Biochemist: The target is a tyrosine recombinase from Enterobacterales, possibly just one domain of it.

Target sequence: MPNRRYLTESEVHRLLVAAKQGRNPERDCCLIWMCYIHGCRVSEISHWRLSDVDFASECIYIHRLKNGFSTIHPLYPIEKEVLFSWIAKRSSYKNAESDWVFLSRNGNRISRQVMTPTY

Starting binder: NREIERLKEHNRQMQKKFDQLERFFEQRIEKYKDTDPERAERWTRFLENLRQWRKEYEEKYQQRLKELEAQQ

Backbone model:
Amino acid sequence: MPNRRYLTESEVHRLLVAAKQGRNPERDCCLIWMCYIHGCRVSEISHWRLSDVDFASECIYIHRLKNGFSTIHPLYPIEKEVLFSWIAKRSSYKNAESDWVFLSRNGNRISRQVMTPTY
Amino acid sequence: NREIERLKEHNRQMQKKFDQLERFFEQRIEKYKDTDPERAERWTRFLENLRQWRKEYEEKYQQRLKELEAQQ
């Protein structure tokens, strides 16, 4: 069980429902799953490189911003599914030739403002 | 059988995504191989890993389809 930090399972479900109603459902659903499962912040995930994703080995190589050491995070089945769906959709976004996994609609690396809750 | 039809529809969607991504990355590799060969090599490794997964996915799909057909 993930250590409680920010989200419960019911909170994740509500975020996923809201994301599916938004303008970037594939991207935002993928972000939510990755944040929940890995316990990472959007600021960390926004630096993920597409070339570091390995679907066959079911892992992502994560480069730590502060000290530069890499870690290996598993990709669980739900993560593989949502990431594959997002990457397929991503090919239609501006600047899809970028190595950033997550792009804004303008083709830039996403920022944490993308995931700011709406109240 | 509805389960078989759902499995086949899911497979059509997966194959479409695989085809789309393989074409996309093949074009990126070719575009950069002379001007940014390190990037092209990273994309080549990504594409090789994607193709390996596609092969494994197709084996599992055929196994599952065979199991469902045997239940009829």
């Amino acid at each position: 069980m993930p250590n409680r930090r920010y989200l419960t399972e019911s909170e994740v479900h509500r975020l996923l429902v809201a994301a599916k109603q938004g303008r970037n459902p594939e991207r935002d659903c993928c972000l939510i799953w990755m944040c929940y499962i890995h316990g990472c912040r959007v600021s960390e995930i926004s630096h993920w490189r597409l070339s570091d994703v390995d679907f066959a080995s079911e892992c992502i190589y994560i480069h730590r911003l502060k000290n530069g050491f890499s870690t290996i995070h598993p990709l669980y089945p739900i993560e593989k599914e949502v990431l594959f769906s997002w990457i397929a959709k991503r090919s239609s976004y501006k600047n899809a030739e970028s190595d950033w996994v997550f792009l804004s609609r303008n083709g830039n690396r996403i920022s944490r403002q993308v995931m700011t809750p709406t109240y | 059988n509805r389960e078989i039809e759902r499995l086949k529809e899911h497979n059509r969607q997966m194959q479409k995504k695989f085809d789309q991504l393989e074409r996309f990355f093949e074009q990126r590799i070719e575009k950069y191989k002379d001007t940014d060969p390190e990037r092209a090599e990273r994309w080549t490794r990504f594409l090789e890993n994607l193709r390996q997964w596609r092969k494994e996915y197709e084996e599992k799909y055929q196994q599952r389809l065979k199991e469902l057909e045997a239940q009829q």

Structural biologist: Every structure and change in binding here is predicted, not measured.

Biochemist: In the first round, would F to Y at binder position 24 be expected to raise or lower binding?

Structural biologist: Lower it, most likely. F24, in the binder's first helix, rests against target S91 and A96. Tyrosine keeps the S91 contact but trades packing on A96 for a hydrogen bond to its backbone, apparently a poor exchange.

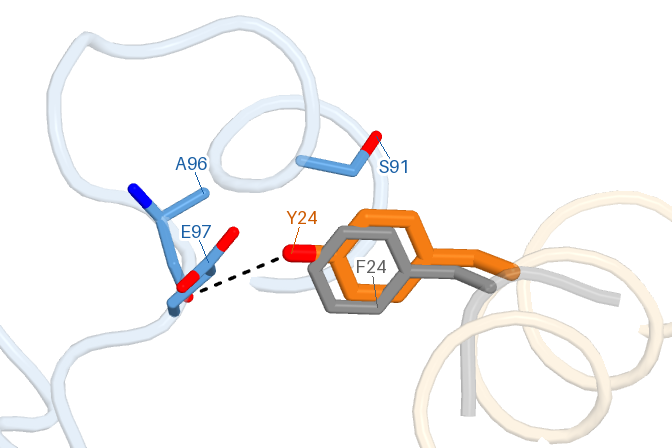
F to Y at position 24 near target S91, A96 and E97, with the old side chain gray, the new one orange and target residues blue. Dashes in these pictures mark polar contacts in a single prediction; the text goes by what most predictions agree on, which may be fewer bonds.

Biochemist: F to P at position 46, in the second helix: keep or toss?

Structural biologist: Toss; predicted binding worsens. The ring covers target L50, V53 and F55, whereas proline meets only S51. Binder L21 also loses target A88. Proline probably leaves a greasy patch exposed, and may strain the helix.

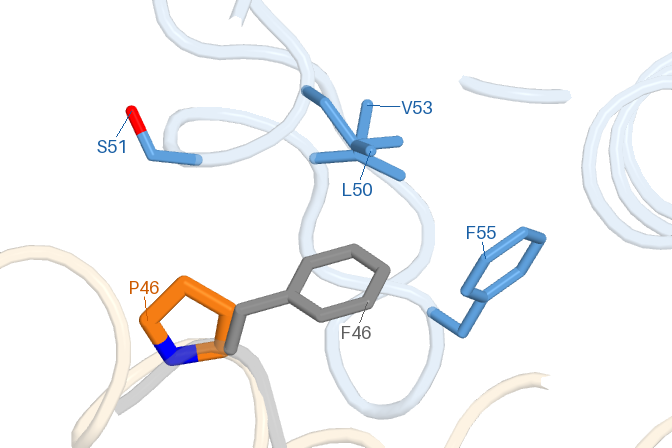
F to P at position 46, with target L50, S51, V53 and F55.

Biochemist: Is M to I at position 14 expected to keep, gain or lose binding?

Structural biologist: Likely to lose a great deal. Both side chains lie against target F84 from the first helix, so contacts don't explain it. Isoleucine branches right beside the backbone, which may fit badly here.

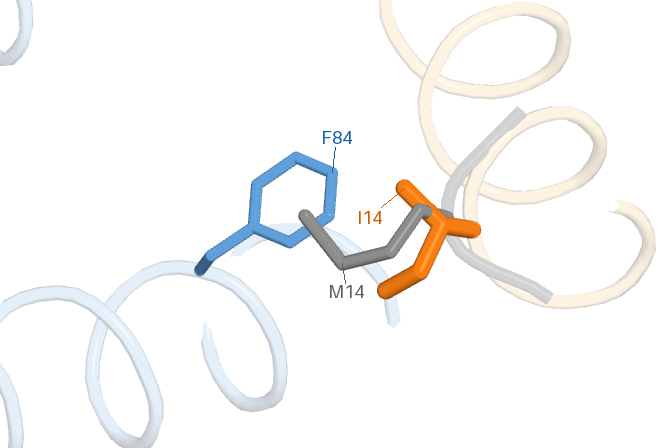
M to I at position 14, with target F84.

Biochemist: Does F to I at position 18 compromise binding?

Structural biologist: Yes, severely in the prediction. Binder F18, one helical turn along, also leans on target F84. With isoleucine, no reliable bound arrangement emerges, suggesting that this spot needs the ring's broad face.

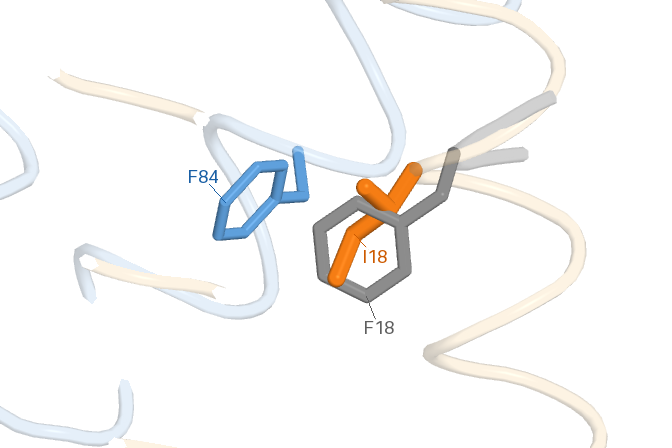
F to I at position 18, with target F84.

Biochemist: Does M to T at position 14 make the association less stable?

Structural biologist: Yes, the modelled association weakens. Threonine only grazes target F84, where methionine packs against it. Like isoleucine, it is short and branched near the backbone, so shape may be the shared problem.

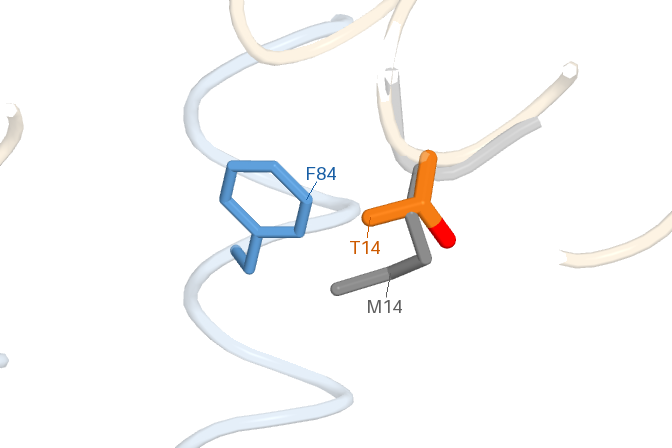
M to T at position 14, with target F84.

Biochemist: Would E to W at position 56 raise or lower predicted binding?

Structural biologist: Lower it. This second-helix glutamate just brushes target A56, while tryptophan settles against it. The added contact doesn't explain the loss; perhaps a bulky ring is awkward at the interface's edge.

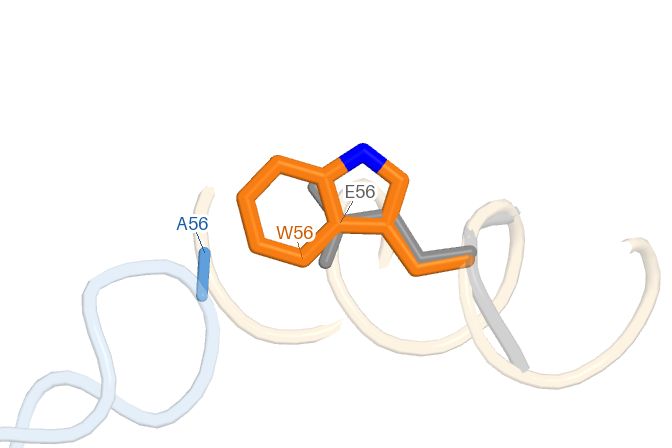
E to W at position 56, with target A56.

Biochemist: Keep or toss Q to V at position 20?

Structural biologist: Keep; predicted binding improves, and this becomes the baseline. Binder Q20, in the first helix, hydrogen-bonds to target S91 and the backbone of A88. Valine only skims both, so the gain has no obvious source. Those bonds may be worth little, since water offers similar ones.

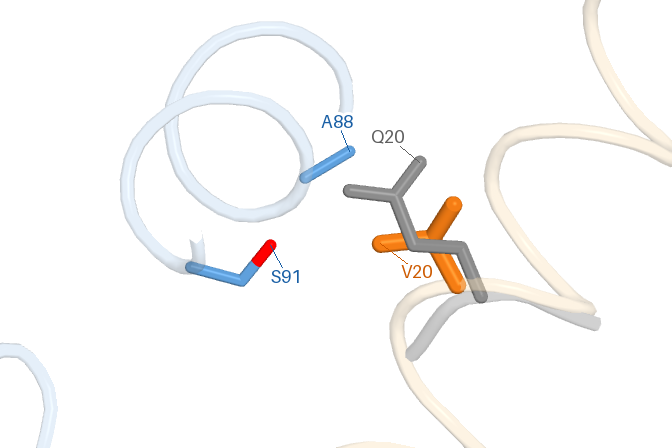
Q to V at position 20, with target A88 and S91.

Biochemist: What is expected of F to K at position 46?

Structural biologist: A large loss of binding, with no trustworthy placement on the target. The ring's nonpolar partners, target L50, V53 and F55, would presumably make poor company for a charged amine.

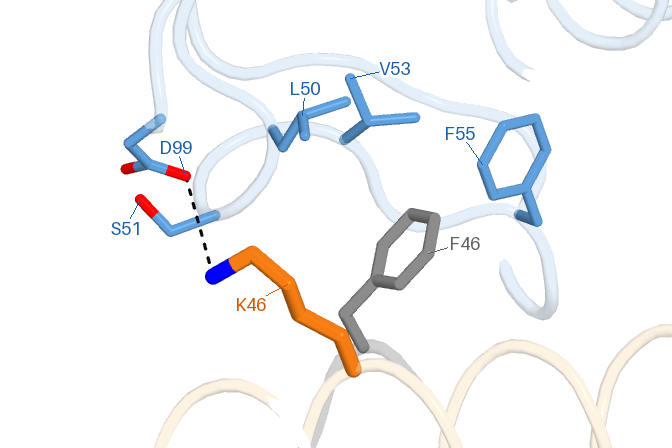
F to K at position 46, with target L50, S51, V53, F55 and D99.

Biochemist: Does L to Y at position 21 compromise binding relative to the baseline?

Structural biologist: Yes, predicted binding falls sharply. Binder L21 nestles among F84, I87 and A88 on a target helix. Tyrosine leaves the complex's geometry uncertain; it is probably too large for that niche.

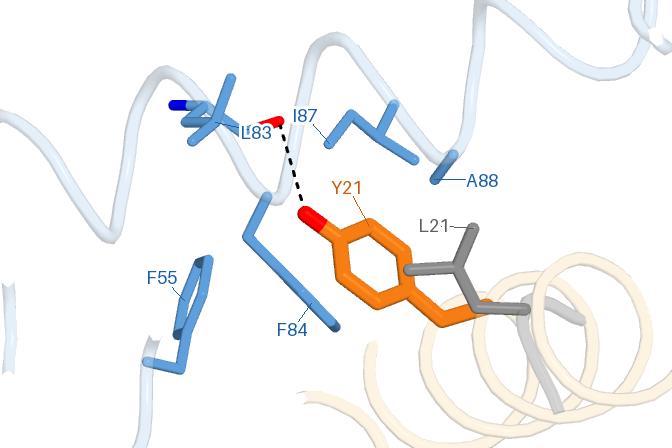
L to Y at position 21, with target F55, F84, I87 and A88.

Biochemist: Is the association less stable with F to H at position 24?

Structural biologist: Yes, it is computed to be. Histidine holds target S91 but loses A96. Binder R28 gives up a salt bridge to target E97, bonds to the A96 backbone and nears the like-charged target R90, while binder W43 gains target L50. Both polar rings tried here lose the A96 packing, which may be what matters.

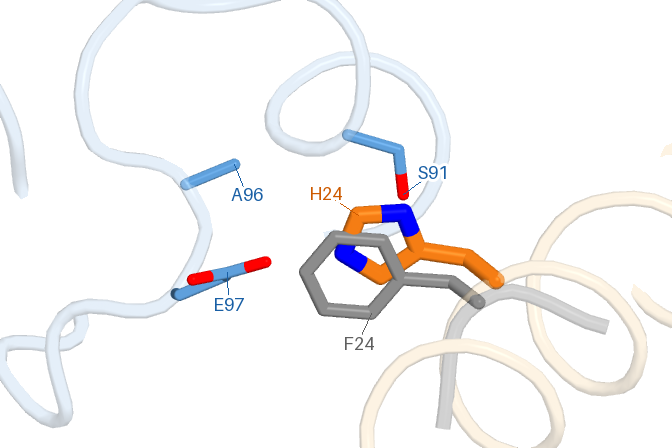
F to H at position 24, with target S91, A96 and E97.

Biochemist: Should R to Y at position 42 raise or lower binding?

Structural biologist: Lower it considerably, by prediction. In the baseline, this second-helix arginine lies against target S51 and forms a salt bridge with target D99. Tyrosine gives no dependable binding mode; the lost charge or the rigid ring could be responsible.

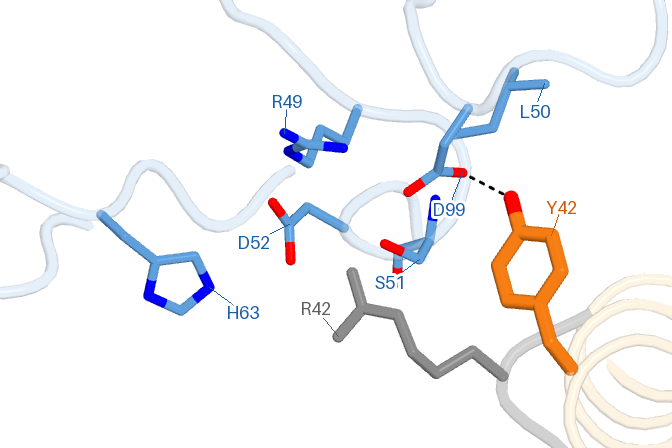
R to Y at position 42, with target L50, S51 and D99.

Biochemist: L to V at the binder's position 50: keep or toss?

Structural biologist: Toss; modelled binding worsens. From the second helix, leucine lightly touches target F55 and F84, and the shorter valine reaches only F55. Even glancing contacts may help fill the interface, and valine also suits helices less well.

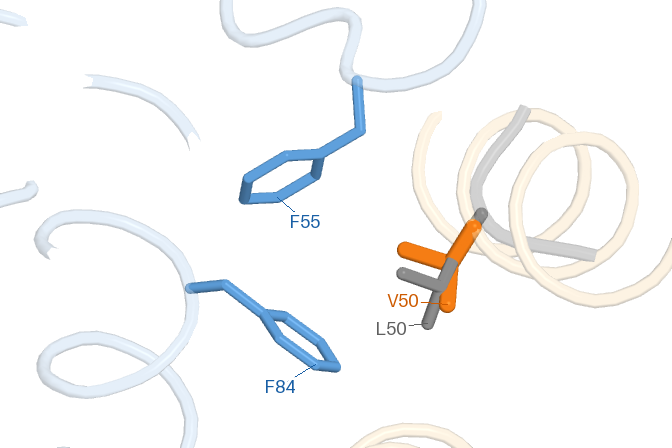
L to V at binder position 50, with target F55 and F84.

Biochemist: Would K to G at position 17 keep, gain or lose binding?

Structural biologist: Likely lose it, and heavily. Binder K17 stretches along target F84, S85 and A88 and hydrogen-bonds to S85. With glycine, the binder cannot be placed with confidence. It has no side chain for that job and may loosen the first helix.

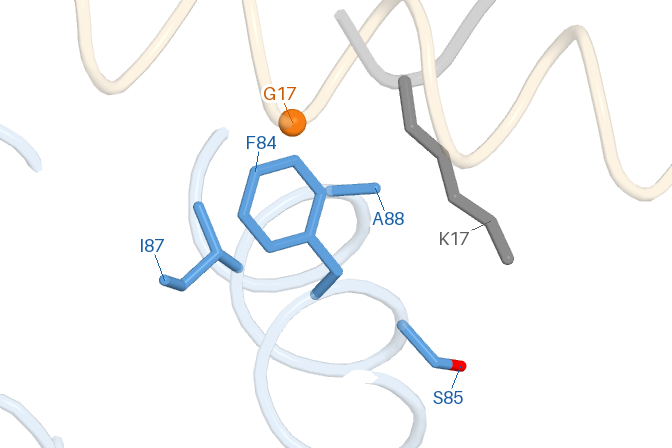
K to G at position 17, with target F84, S85 and A88.

Biochemist: Does F to A at position 46 compromise binding?

Structural biologist: Yes, the predicted loss is large. Alanine makes no lasting contact with the target, and the binder shifts: its F24 leaves target S91 and A96 for L50, and its F25 moves from target L50 to F55. Since alanine favors helices, the missing ring is the likeliest common cause at this position.

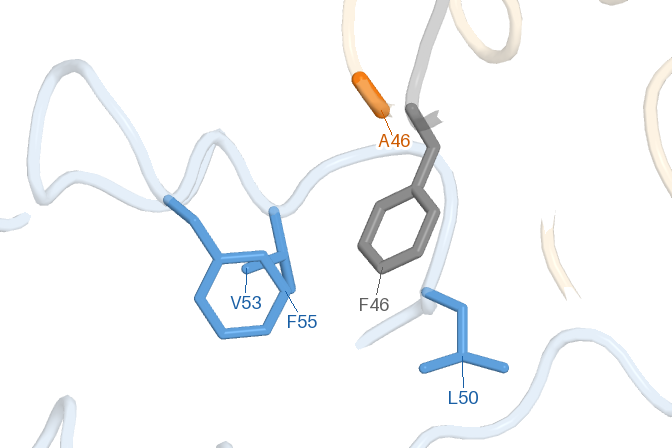
F to A at position 46, with target L50, V53 and F55.

Biochemist: Does R to L at position 28 destabilize the association?

Structural biologist: No, it is predicted to become more stable, so leucine joins V20 in the baseline. This first-helix position still packs against target E97, though the salt bridge goes. Binder W43 gains target L50, S51 and D99, while binder R42 leaves S51. That better seating of the tryptophan may outweigh the lost charge pair.

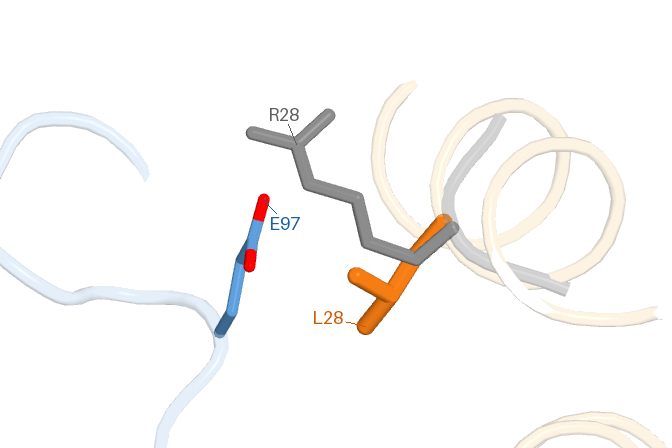
R to L at position 28, with target E97.

Biochemist: Would V to K at position 20 be expected to raise or lower binding?

Structural biologist: Neither; it stays about level, and valine remains. Lysine replaces faint contacts with hydrogen bonds to target S92 and the A88 backbone. As with glutamine, such bonds seem to offer no advantage here.

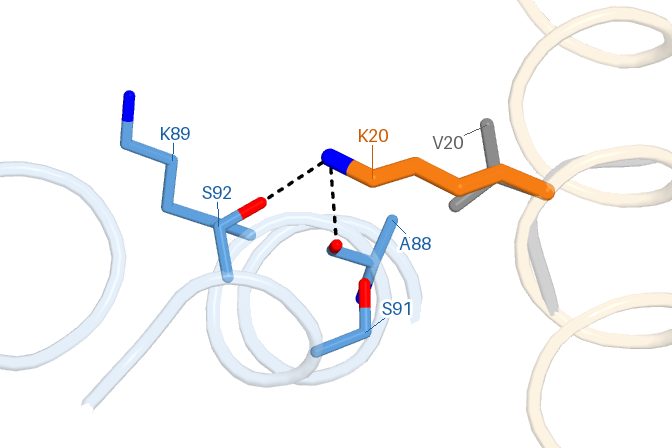
V to K at position 20, with target A88, S91 and S92.

Biochemist: Keep or toss Q to R at position 52?

Structural biologist: Either, as predicted binding hardly moves; the baseline retains glutamine. Both pack on target A56 from the second helix, and arginine adds a salt bridge to target D54. Shedding water from the charges may cancel the benefit.

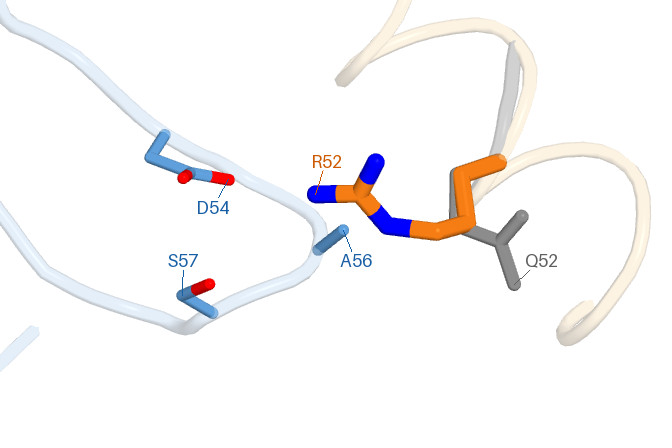
Q to R at position 52, with target D54 and A56.

Biochemist: How is L to M at position 28 expected to fare?

Structural biologist: Likely to lose binding. Both pack against target E97, so the contacts leave this unexplained. Being uncharged is apparently not enough; leucine's compact shape may suit better than the flexible chains of methionine or arginine.

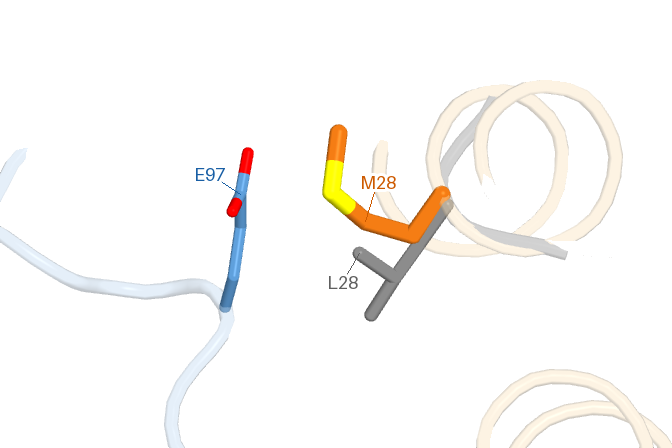
L to M at position 28, with target E97.

Biochemist: Does M to F at position 14 compromise binding?

Structural biologist: No, it roughly matches the baseline in the prediction, and methionine stays. The ring also rests on target F84, although binder F46 loses target F55. Both tolerated residues are longer than isoleucine or threonine and lack their early branch, which fits the argument from shape.

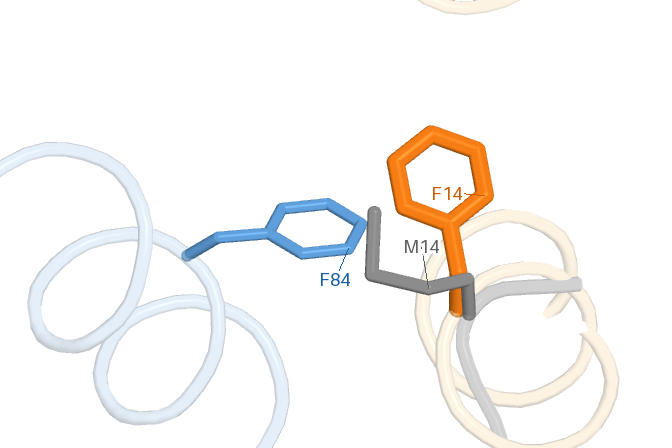
M to F at position 14, with target F84.

Biochemist: Which design comes out best overall?

Structural biologist: The one with Q to V at position 20 and R to L at position 28. Its predicted binding is far better than at the start, and its interface is modelled with confidence.

Final binder: NREIERLKEHNRQMQKKFDVLERFFEQLIEKYKDTDPERAERWTRFLENLRQWRKEYEEKYQQRLKELEAQQ

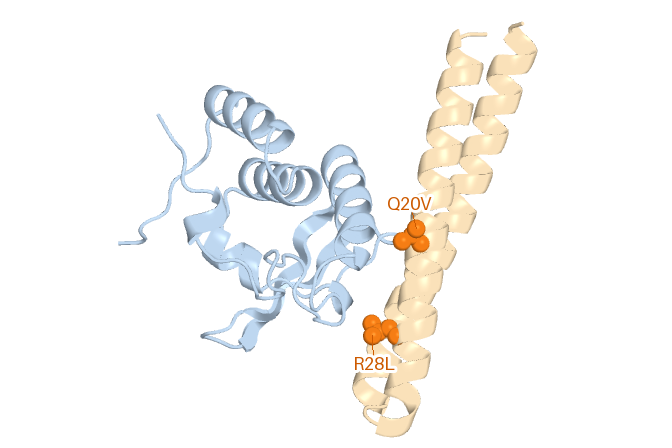
The whole final complex, with the target pale blue, the binder pale orange and the side chains that differ from the start as orange spheres.

Biochemist: So what does this target want from a binder?

Structural biologist: The predictions favor well-fitted nonpolar packing on two neighboring patches. Around target F84 and A88, they favor methionine or phenylalanine at binder position 14, lysine at 17, phenylalanine at 18 and leucine at 21. Around target L50 and F55, they favor phenylalanine at binder position 46 and leucine at 50. Binder F25, W43 and W53 pack there too, but are never varied.

Toward the target's A96 and E97 loop, the preference is for phenylalanine at binder position 24 and leucine at 28, with binder K31 and Y32 supplying polar contacts to E97. Valine or lysine serves at 20, and arginine beats tyrosine at 42.

The predictions argue against early branching at 14, glycine at 17, tyrosine at 21, polar rings at 24, tryptophan at 56, and giving up the rings at 18 or 46. Added hydrogen bonds and salt bridges at 20, 24 and 52 bring no predicted gain, so favor fit over extra polar links.